The target is an ABM domain-containing protein from Rhizobiaceae.

Target sequence: MTTNTILEIAVCTVTDKPAAEEARRAAMAAVKTYPGFVSWRPLTSMDQRDMIADLVEWADKQSAEAAAAKVQADPAFAPYMAAITGVTLMQHFETQDTIRDNG

Starting nanobody, numbered sequentially along the chain: EVQLVESGGGLVQPGGSLTLSCAASGFTKEPYLTAWYRQAPGKKRELVAGVIKDGDTFYMDSVKGRFTISRDNAKNSVYLQMNSLRAEDTAVYYCAAIVFIGTIYFPKYWGQGTLVTVSS

This is the structural model for those sequences.
Amino acid sequence: MTTNTILEIAVCTVTDKPAAEEARRAAMAAVKTYPGFVSWRPLTSMDQRDMIADLVEWADKQSAEAAAAKVQADPAFAPYMAAITGVTLMQHFETQDTIRDNG
Amino acid sequence: EVQLVESGGGLVQPGGSLTLSCAASGFTKEPYLTAWYRQAPGKKRELVAGVIKDGDTFYMDSVKGRFTISRDNAKNSVYLQMNSLRAEDTAVYYCAAIVFIGTIYFPKYWGQGTLVTVSS
């Protein structure tokens, strides 16, 4: 069983949400080729108009750490990082035991 | 001590041009990107254009075709050439640089701003 993936959680503010979301799609396209990438769930806040979040899942800790370093050399993320005006949370978490129905 | 200093702001007629400069000092590593932002009275600060360490540039739609960002590494400076200026371009313009510290921390360093006024 591969139940201990790494979840990168970012909660950020942006001023121009449509532009930030366009830049995020370019970053998402680039990240698909990164070793150990599992998924990216882009989120928008129901309560705050300028708040977005990202849930990015990696296969293991080594993959998450390698990805963080590779981003620093990848220009595809720059427009998205520039669109972010503030960071409320940016952290990697190790998943724990999951409770599922039918499981 | 990291510093970014903007200059080149001023009063200009509609249709006119200005060049803004952002002079950087105190950086021990090349910034991942340097970008220009602007804040008009009563509005939130918005991204205008950026230049990435590899030389690639990007622009918001509102300024494409009118503004050009460039970098002179020898002078540690980033420039914003603003052409065909309009009243809605009136704002305080800020430059900012993003530098990675470790793997996931990328603080943004800001200048103090330079005022651009386009009279209508």

All structures and outcomes below come from computational prediction, and none is measured.

Round 1 applies K53L/I98D/G102T to the starting nanobody, the first parent. Binder Lys53 and Gly102 hydrogen-bond to target Gln72, while Ile98 in CDR3 rests against target Met81. Predicted affinity is far lower, and the parent is kept. No reliable binding mode emerges, so the cause is uncertain, but burying an aspartate beside a methionine would probably be costly.

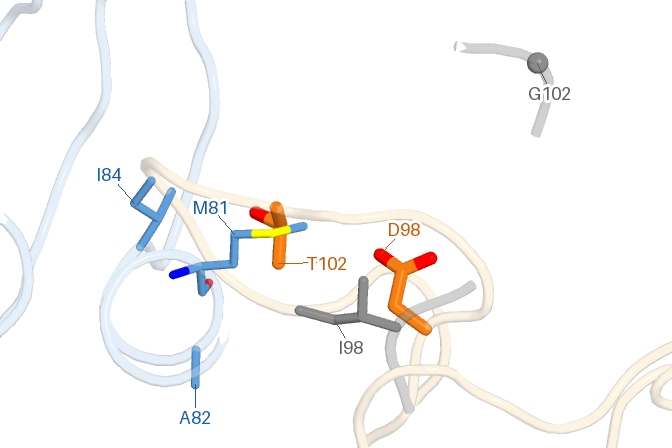
G102T and I98D overlaid on the parent's pose near target Met81, Ala82 and Ile84, with old side chains gray, new ones orange and target residues blue. Dashes in these pictures mark polar contacts in a single prediction; the description keeps to bonds found in a majority of the models.

Round 2 tests L33Y/F106V/K108Y. Binder Leu33 contacts target Ala78 and Ala82, Phe106 covers target Met81, Val87 and Met90, and Lys108 bonds to the backbone of target Ile84. The set is predicted to be strongly deleterious and yields no dependable complex. Tyrosine may crowd the alanines, and valine may be too short to replace the ring.

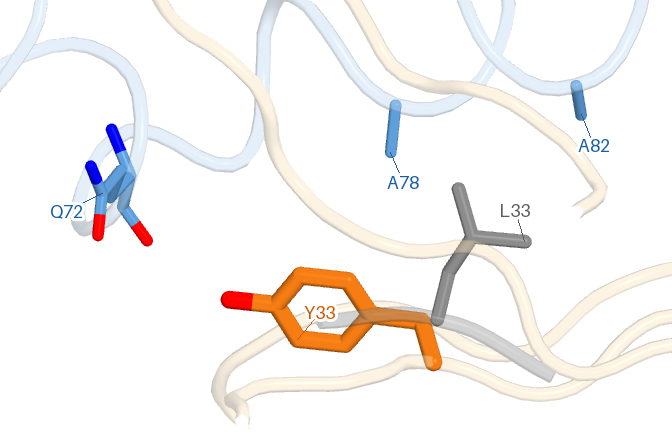
L33Y superimposed on the parent's pose, with target Gln72, Ala78 and Ala82.

In round 3, D56T/F58T/I98N alters binder Asp56, which grazes target Pro75; Phe58, which lies over target Ala78, Pro79 and Ala82; and Ile98, beside target Met81. The variant is a much poorer predicted binder and cannot be placed with confidence. Polar replacements plausibly suit these nonpolar surfaces badly.

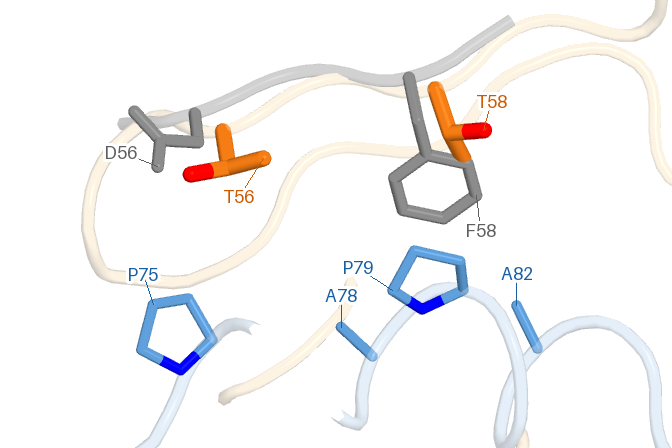
F58T and D56T on the parent's pose, with target Pro75, Ala78, Pro79 and Ala82.

Round 4 introduces D54I/G102Y/T103L. Binder Asp54 leans on target Pro75, the Gly102 backbone bonds to target Gln72, and Thr103 brushes target Ala68 and Gln72. These mutations are predicted to diminish binding greatly. Without a trustworthy pose, one can only suggest that the CDR3 tip lacks room for two bulky side chains.

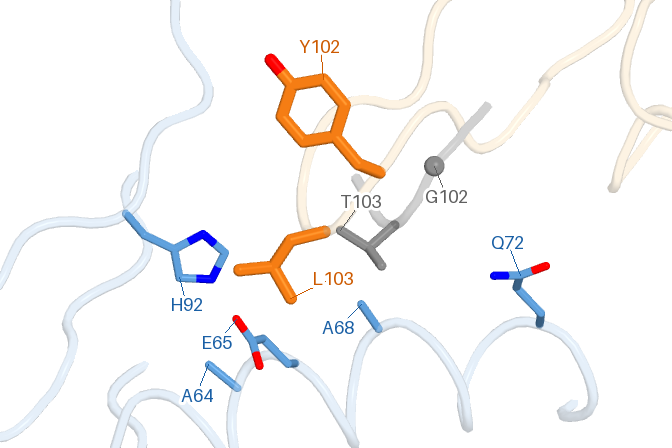
T103L and G102Y with target Ala64, Glu65, Ala68, Gln72 and His92.

Round 5 makes Y32L/T103S/K108I. Tyr32 in CDR1 lies against target Gln72, Ala78 and Met81 and bonds to the target backbone at Asp74 and Ala78. Binder Thr103 skims target Ala68 and Gln72, and Lys108 bonds to target Ile84. Predicted affinity falls sharply, leaving no credible pose. Neither leucine nor isoleucine can form side-chain hydrogen bonds, which may account for the loss.

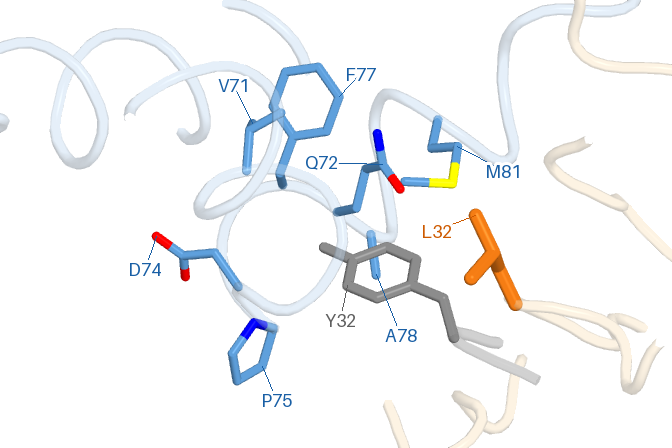
Y32L among target residues including Gln72, Asp74, Ala78 and Met81.

Round 6 combines D54T/I98V/T103P, at binder positions that meet target Pro75, Met81 and, lightly, Ala68 and Gln72, respectively. The combination is predicted to boost binding and becomes the parent. Thr54 now grazes target Ala73, Val98 only just reaches Met81, and Pro103 keeps the same light contacts. Binder Gly102 loses its bond to target Gln72, and Phe106 its contact with target Val87. These contacts do not explain the gain.

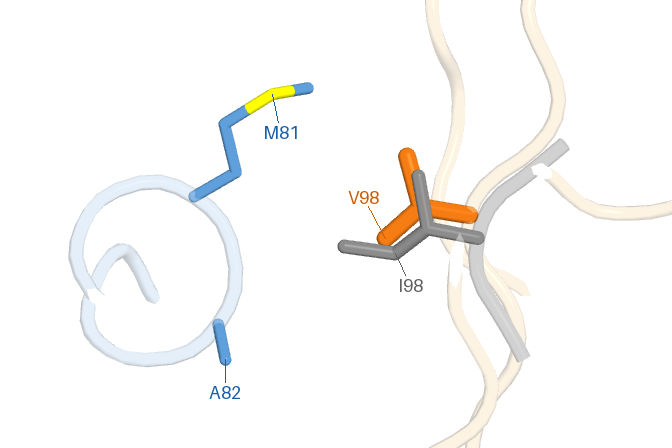
I98V beside target Met81 and Ala82.

In round 7, Y32M/F106I replaces two binder aromatics: Tyr32, bonded to the target backbone at Asp74 and Ala78, and Phe106, seated on target Met81 and Met90. The result is a far poorer predicted binder. Met32 retains only target Met81, and Ile106 has no stable contact. Binder Glu46 and Asp61 also approach like charges on target Asp16 and Glu22. Lost aromatic packing and hydrogen bonds are the likely cause.

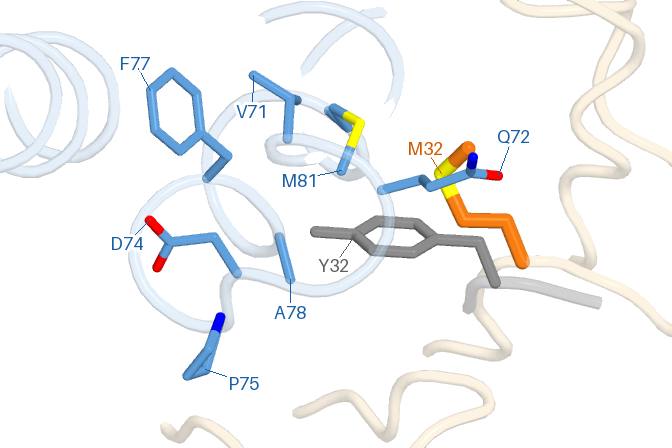
Y32M with target residues including Asp74, Phe77, Ala78 and Met81.

Round 8 tries T34I/V98I. Binder Thr34 has no lasting contact with the target, and Val98 lightly touches target Met81. The pair is predicted to be neutral, so the parent stays. Ile34 remains out of contact, while Ile98 packs against Met81 again, suggesting that closer contact here is not in itself enough to help.

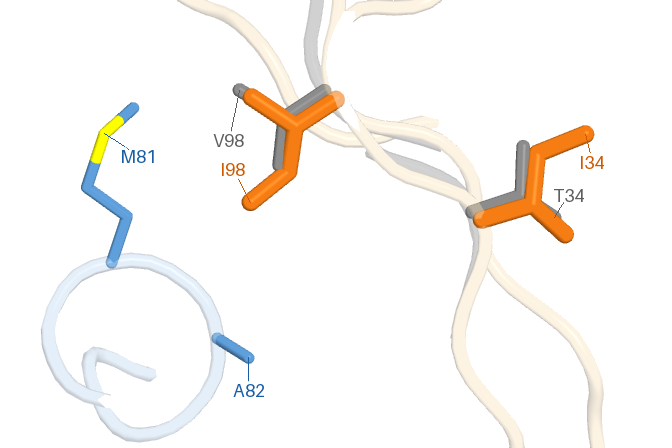
V98I and T34I with target Met81 and Ala82.

Round 9 brings K53V/T54G/I101V. Binder Lys53 and Thr54 skim target Gln72 and Ala73, respectively, and Ile101 has no steady partner. Predicted affinity is lower. Val53 still skims Gln72, while Gly54 and Val101 make no stable contact. Binder Tyr32 gains contacts with target Asp74 and Phe77, but Asp56 and Phe58 in CDR2 lose theirs with target Pro75, Ala78 and Pro79. Glycine may loosen that loop.

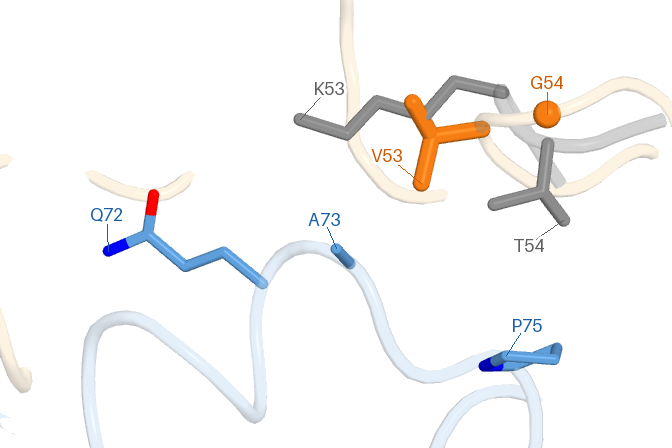
K53V and T54G near target Gln72, Ala73 and Pro75.

Round 10 examines F100W/P107E. Binder Phe100 sits against target Gln72 and Met81, whereas Pro107 makes no consistent contact. Predicted affinity is essentially unchanged, and the parent is retained. Trp100 additionally reaches target Val71, and Glu107 finds no partner. CDR3 gains hydrogen bonds to target Gln72 and Gln91, but its Phe106 leaves target Met90, so gains and losses may cancel.

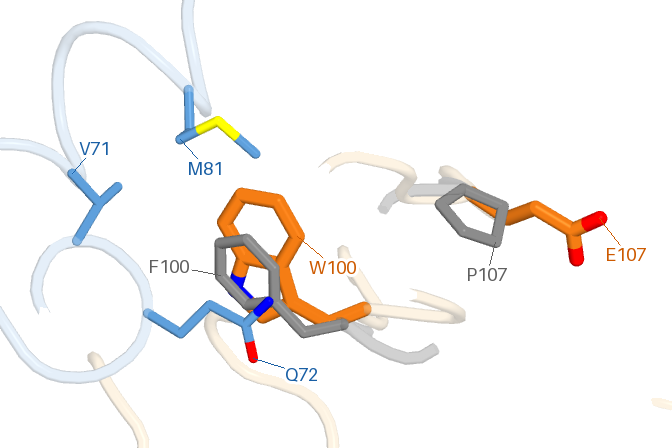
F100W and P107E with target Val71, Gln72 and Met81.

Round 11 makes T54D/P103G/P107K. Binder Thr54 grazes target Ala73, Pro103 brushes target Ala68 and Gln72, and Pro107 lacks a partner. This variant is a better predicted binder and takes over as parent. The pose shifts, and the Gly103 backbone bonds to target Glu8 and to the backbone of target Ala64. Binder Glu30 and Tyr32 also gain hydrogen bonds. The restored Asp54 only grazes target Pro75 and Lys107 has no steady contact, so glycine's flexibility is a plausible, though unisolated, explanation.

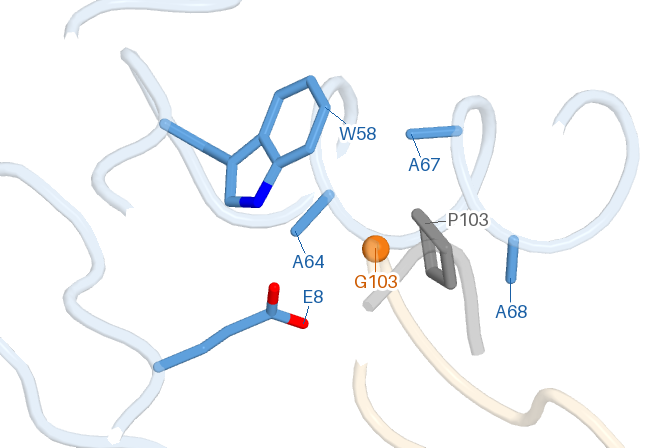
P103G, with the old binder overlaid on the new pose, near target Glu8, Trp58, Ala64, Ala67 and Ala68.

Round 12 pairs V98I/G102S. Binder Val98 now packs against target Met81, and Gly102 lightly touches target Glu8, Ala64, Ala68 and His92. The pair is predicted to be deleterious. Ile98 keeps the Met81 contact, Ser102 has no stable partner, and binder Glu30 and Tyr32 lose their new bonds, although packing on target Ala78 and Ala82 increases. The larger residue at 98 may fit the shifted pose less well.

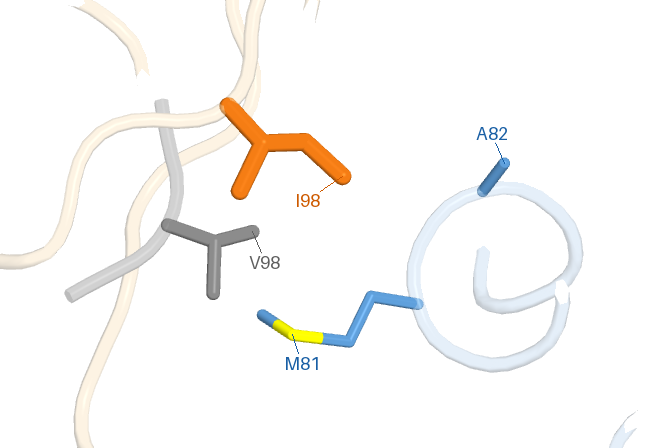
V98I next to target Met81 and Ala82.

Round 13 tests G102S/Y105N, changing the same lightly engaged glycine along with binder Tyr105, which lies along target Met90, Gln91 and His92 and bonds to Glu8 and Met90. Predicted affinity is higher, and both mutations are carried forward. Ser102 hydrogen-bonds to target Glu8 and contacts His92, Asn105 fits against target Glu8, Met90 and His92, and binder Ile104 reaches target Phe77. Given round 12, serine's value seems to depend on context; perhaps the smaller residue at 105 lets it reach the glutamate.

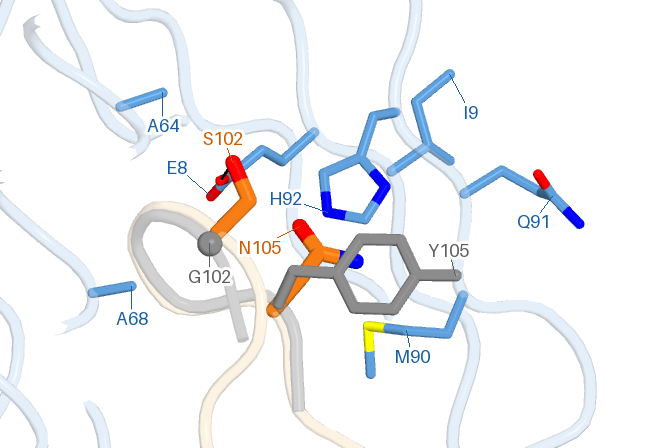
Y105N and G102S with target residues including Glu8, Met90, Gln91 and His92.

In round 14, Y32N/F106L changes binder Tyr32, nestled among target Gln72, Asp74, Phe77, Ala78 and Met81, and Phe106, which spans target Met81, Ile84, Val87 and Met90. The mutations are predicted to diminish binding severely. In a shifted pose, Asn32 merely grazes target Gln72 and Leu106 keeps only Val87. The smaller side chains apparently cannot fill the space that the rings occupy.

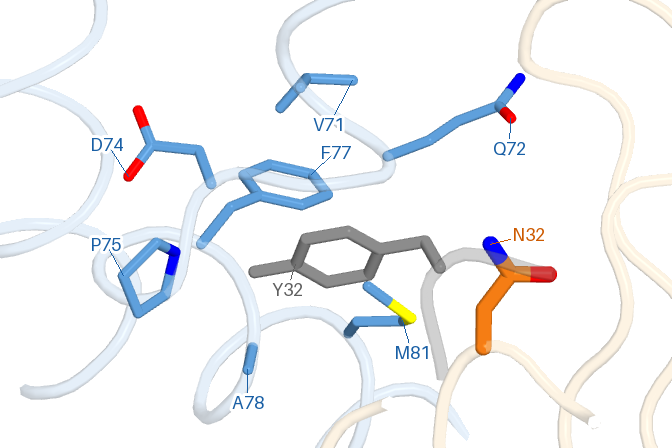
Y32N amid target residues including Gln72, Asp74, Phe77, Ala78 and Met81.

Round 15 introduces K53V/F58L/I101V. Binder Lys53 brushes target Gln72, Phe58 rests on target Ala82, and Ile101 skims target Ala68 and His92. The set is predicted to be beneficial and gives the new parent. Leu58 packs against target Ala78, both valines make only light contact, and binder Tyr37 gains target Thr85, while Tyr32 loses its bond to target Pro75 and Phe100 its contact with target Phe77. Both valines also appear in the poorer variant of round 9, so Leu58, the absence of Gly54 or the altered pose may make the difference.

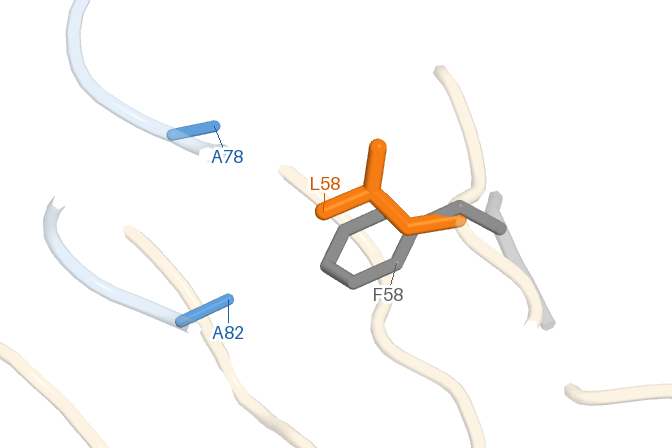
F58L beside target Ala78 and Ala82.

Round 16 applies V99F/S102P/F106V. Binder Val99 grazes target Gln72, Ser102 bonds to target Glu8, and Phe106 covers target Met81, Ile84, Val87 and Met90. Predicted affinity is much lower. Phe99 finds no steady partner, Pro102 bonds through its backbone to target His92, and Val106 retains only Met81. Binder positions 102 and 103 both lose their bonds to Glu8, which probably compounds the loss of hydrophobic packing.

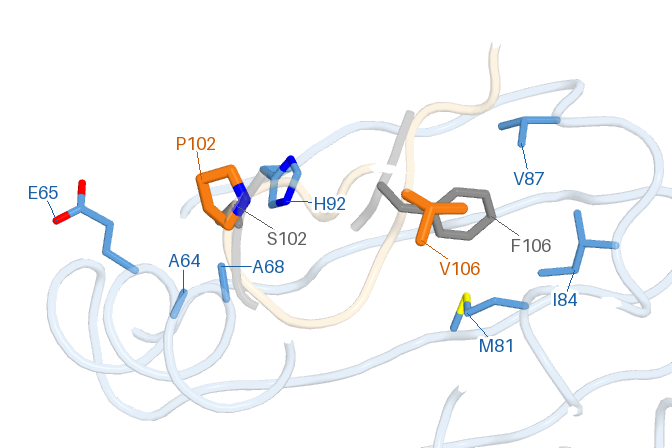
F106V and S102P with target residues including Ala64, Met81, Ile84, Val87 and His92.

The best design overall is that of round 15, a far better predicted binder than the start, from which it differs by K53V/F58L/I98V/I101V/G102S/T103G/Y105N/P107K.

Final sequence: EVQLVESGGGLVQPGGSLTLSCAASGFTKEPYLTAWYRQAPGKKRELVAGVIVDGDTLYMDSVKGRFTISRDNAKNSVYLQMNSLRAEDTAVYYCAAVVFVSGINFKKYWGQGTLVTVSS

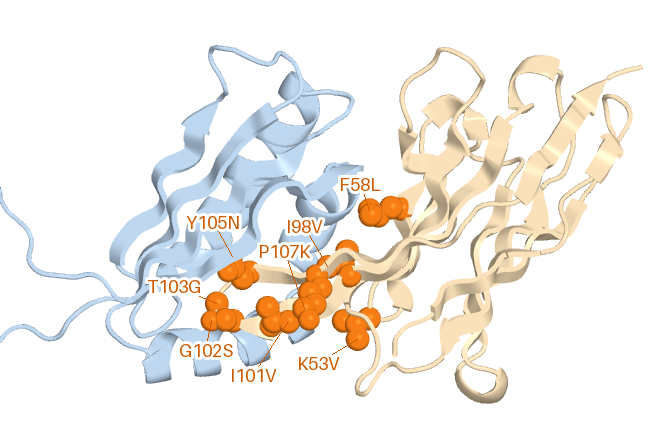
The final complex, with the target pale blue, the binder pale orange and side chains that differ from the start as orange spheres.

Against this target, the predictions favor aromatic side chains around target Met81. Binder Tyr32 combines packing with hydrogen bonds to the target backbone, Phe106 covers the hydrophobic patch extending to Val87 and Met90, and position 100 appears to accept phenylalanine or tryptophan. Every variant replacing Tyr32 or Phe106 is a much poorer predicted binder, although each carries other mutations. Aliphatic residues at binder positions 33, 47, 52, 58 and 98 cover the target helix from Pro75 to Ala82, and binder Tyr37 and Lys108 bond to the backbone near its end.

Toward target Glu8, the predictions favor small or polar residues in CDR3, namely Ser102, Gly103 and Asn105, with the hydrophobic Ile104 between them reaching target Trp40, Val56 and Phe77. They disfavor combinations that put polar residues at binder positions 58 or 98, add bulk at 102 and 103, or remove the rings at 32 and 106.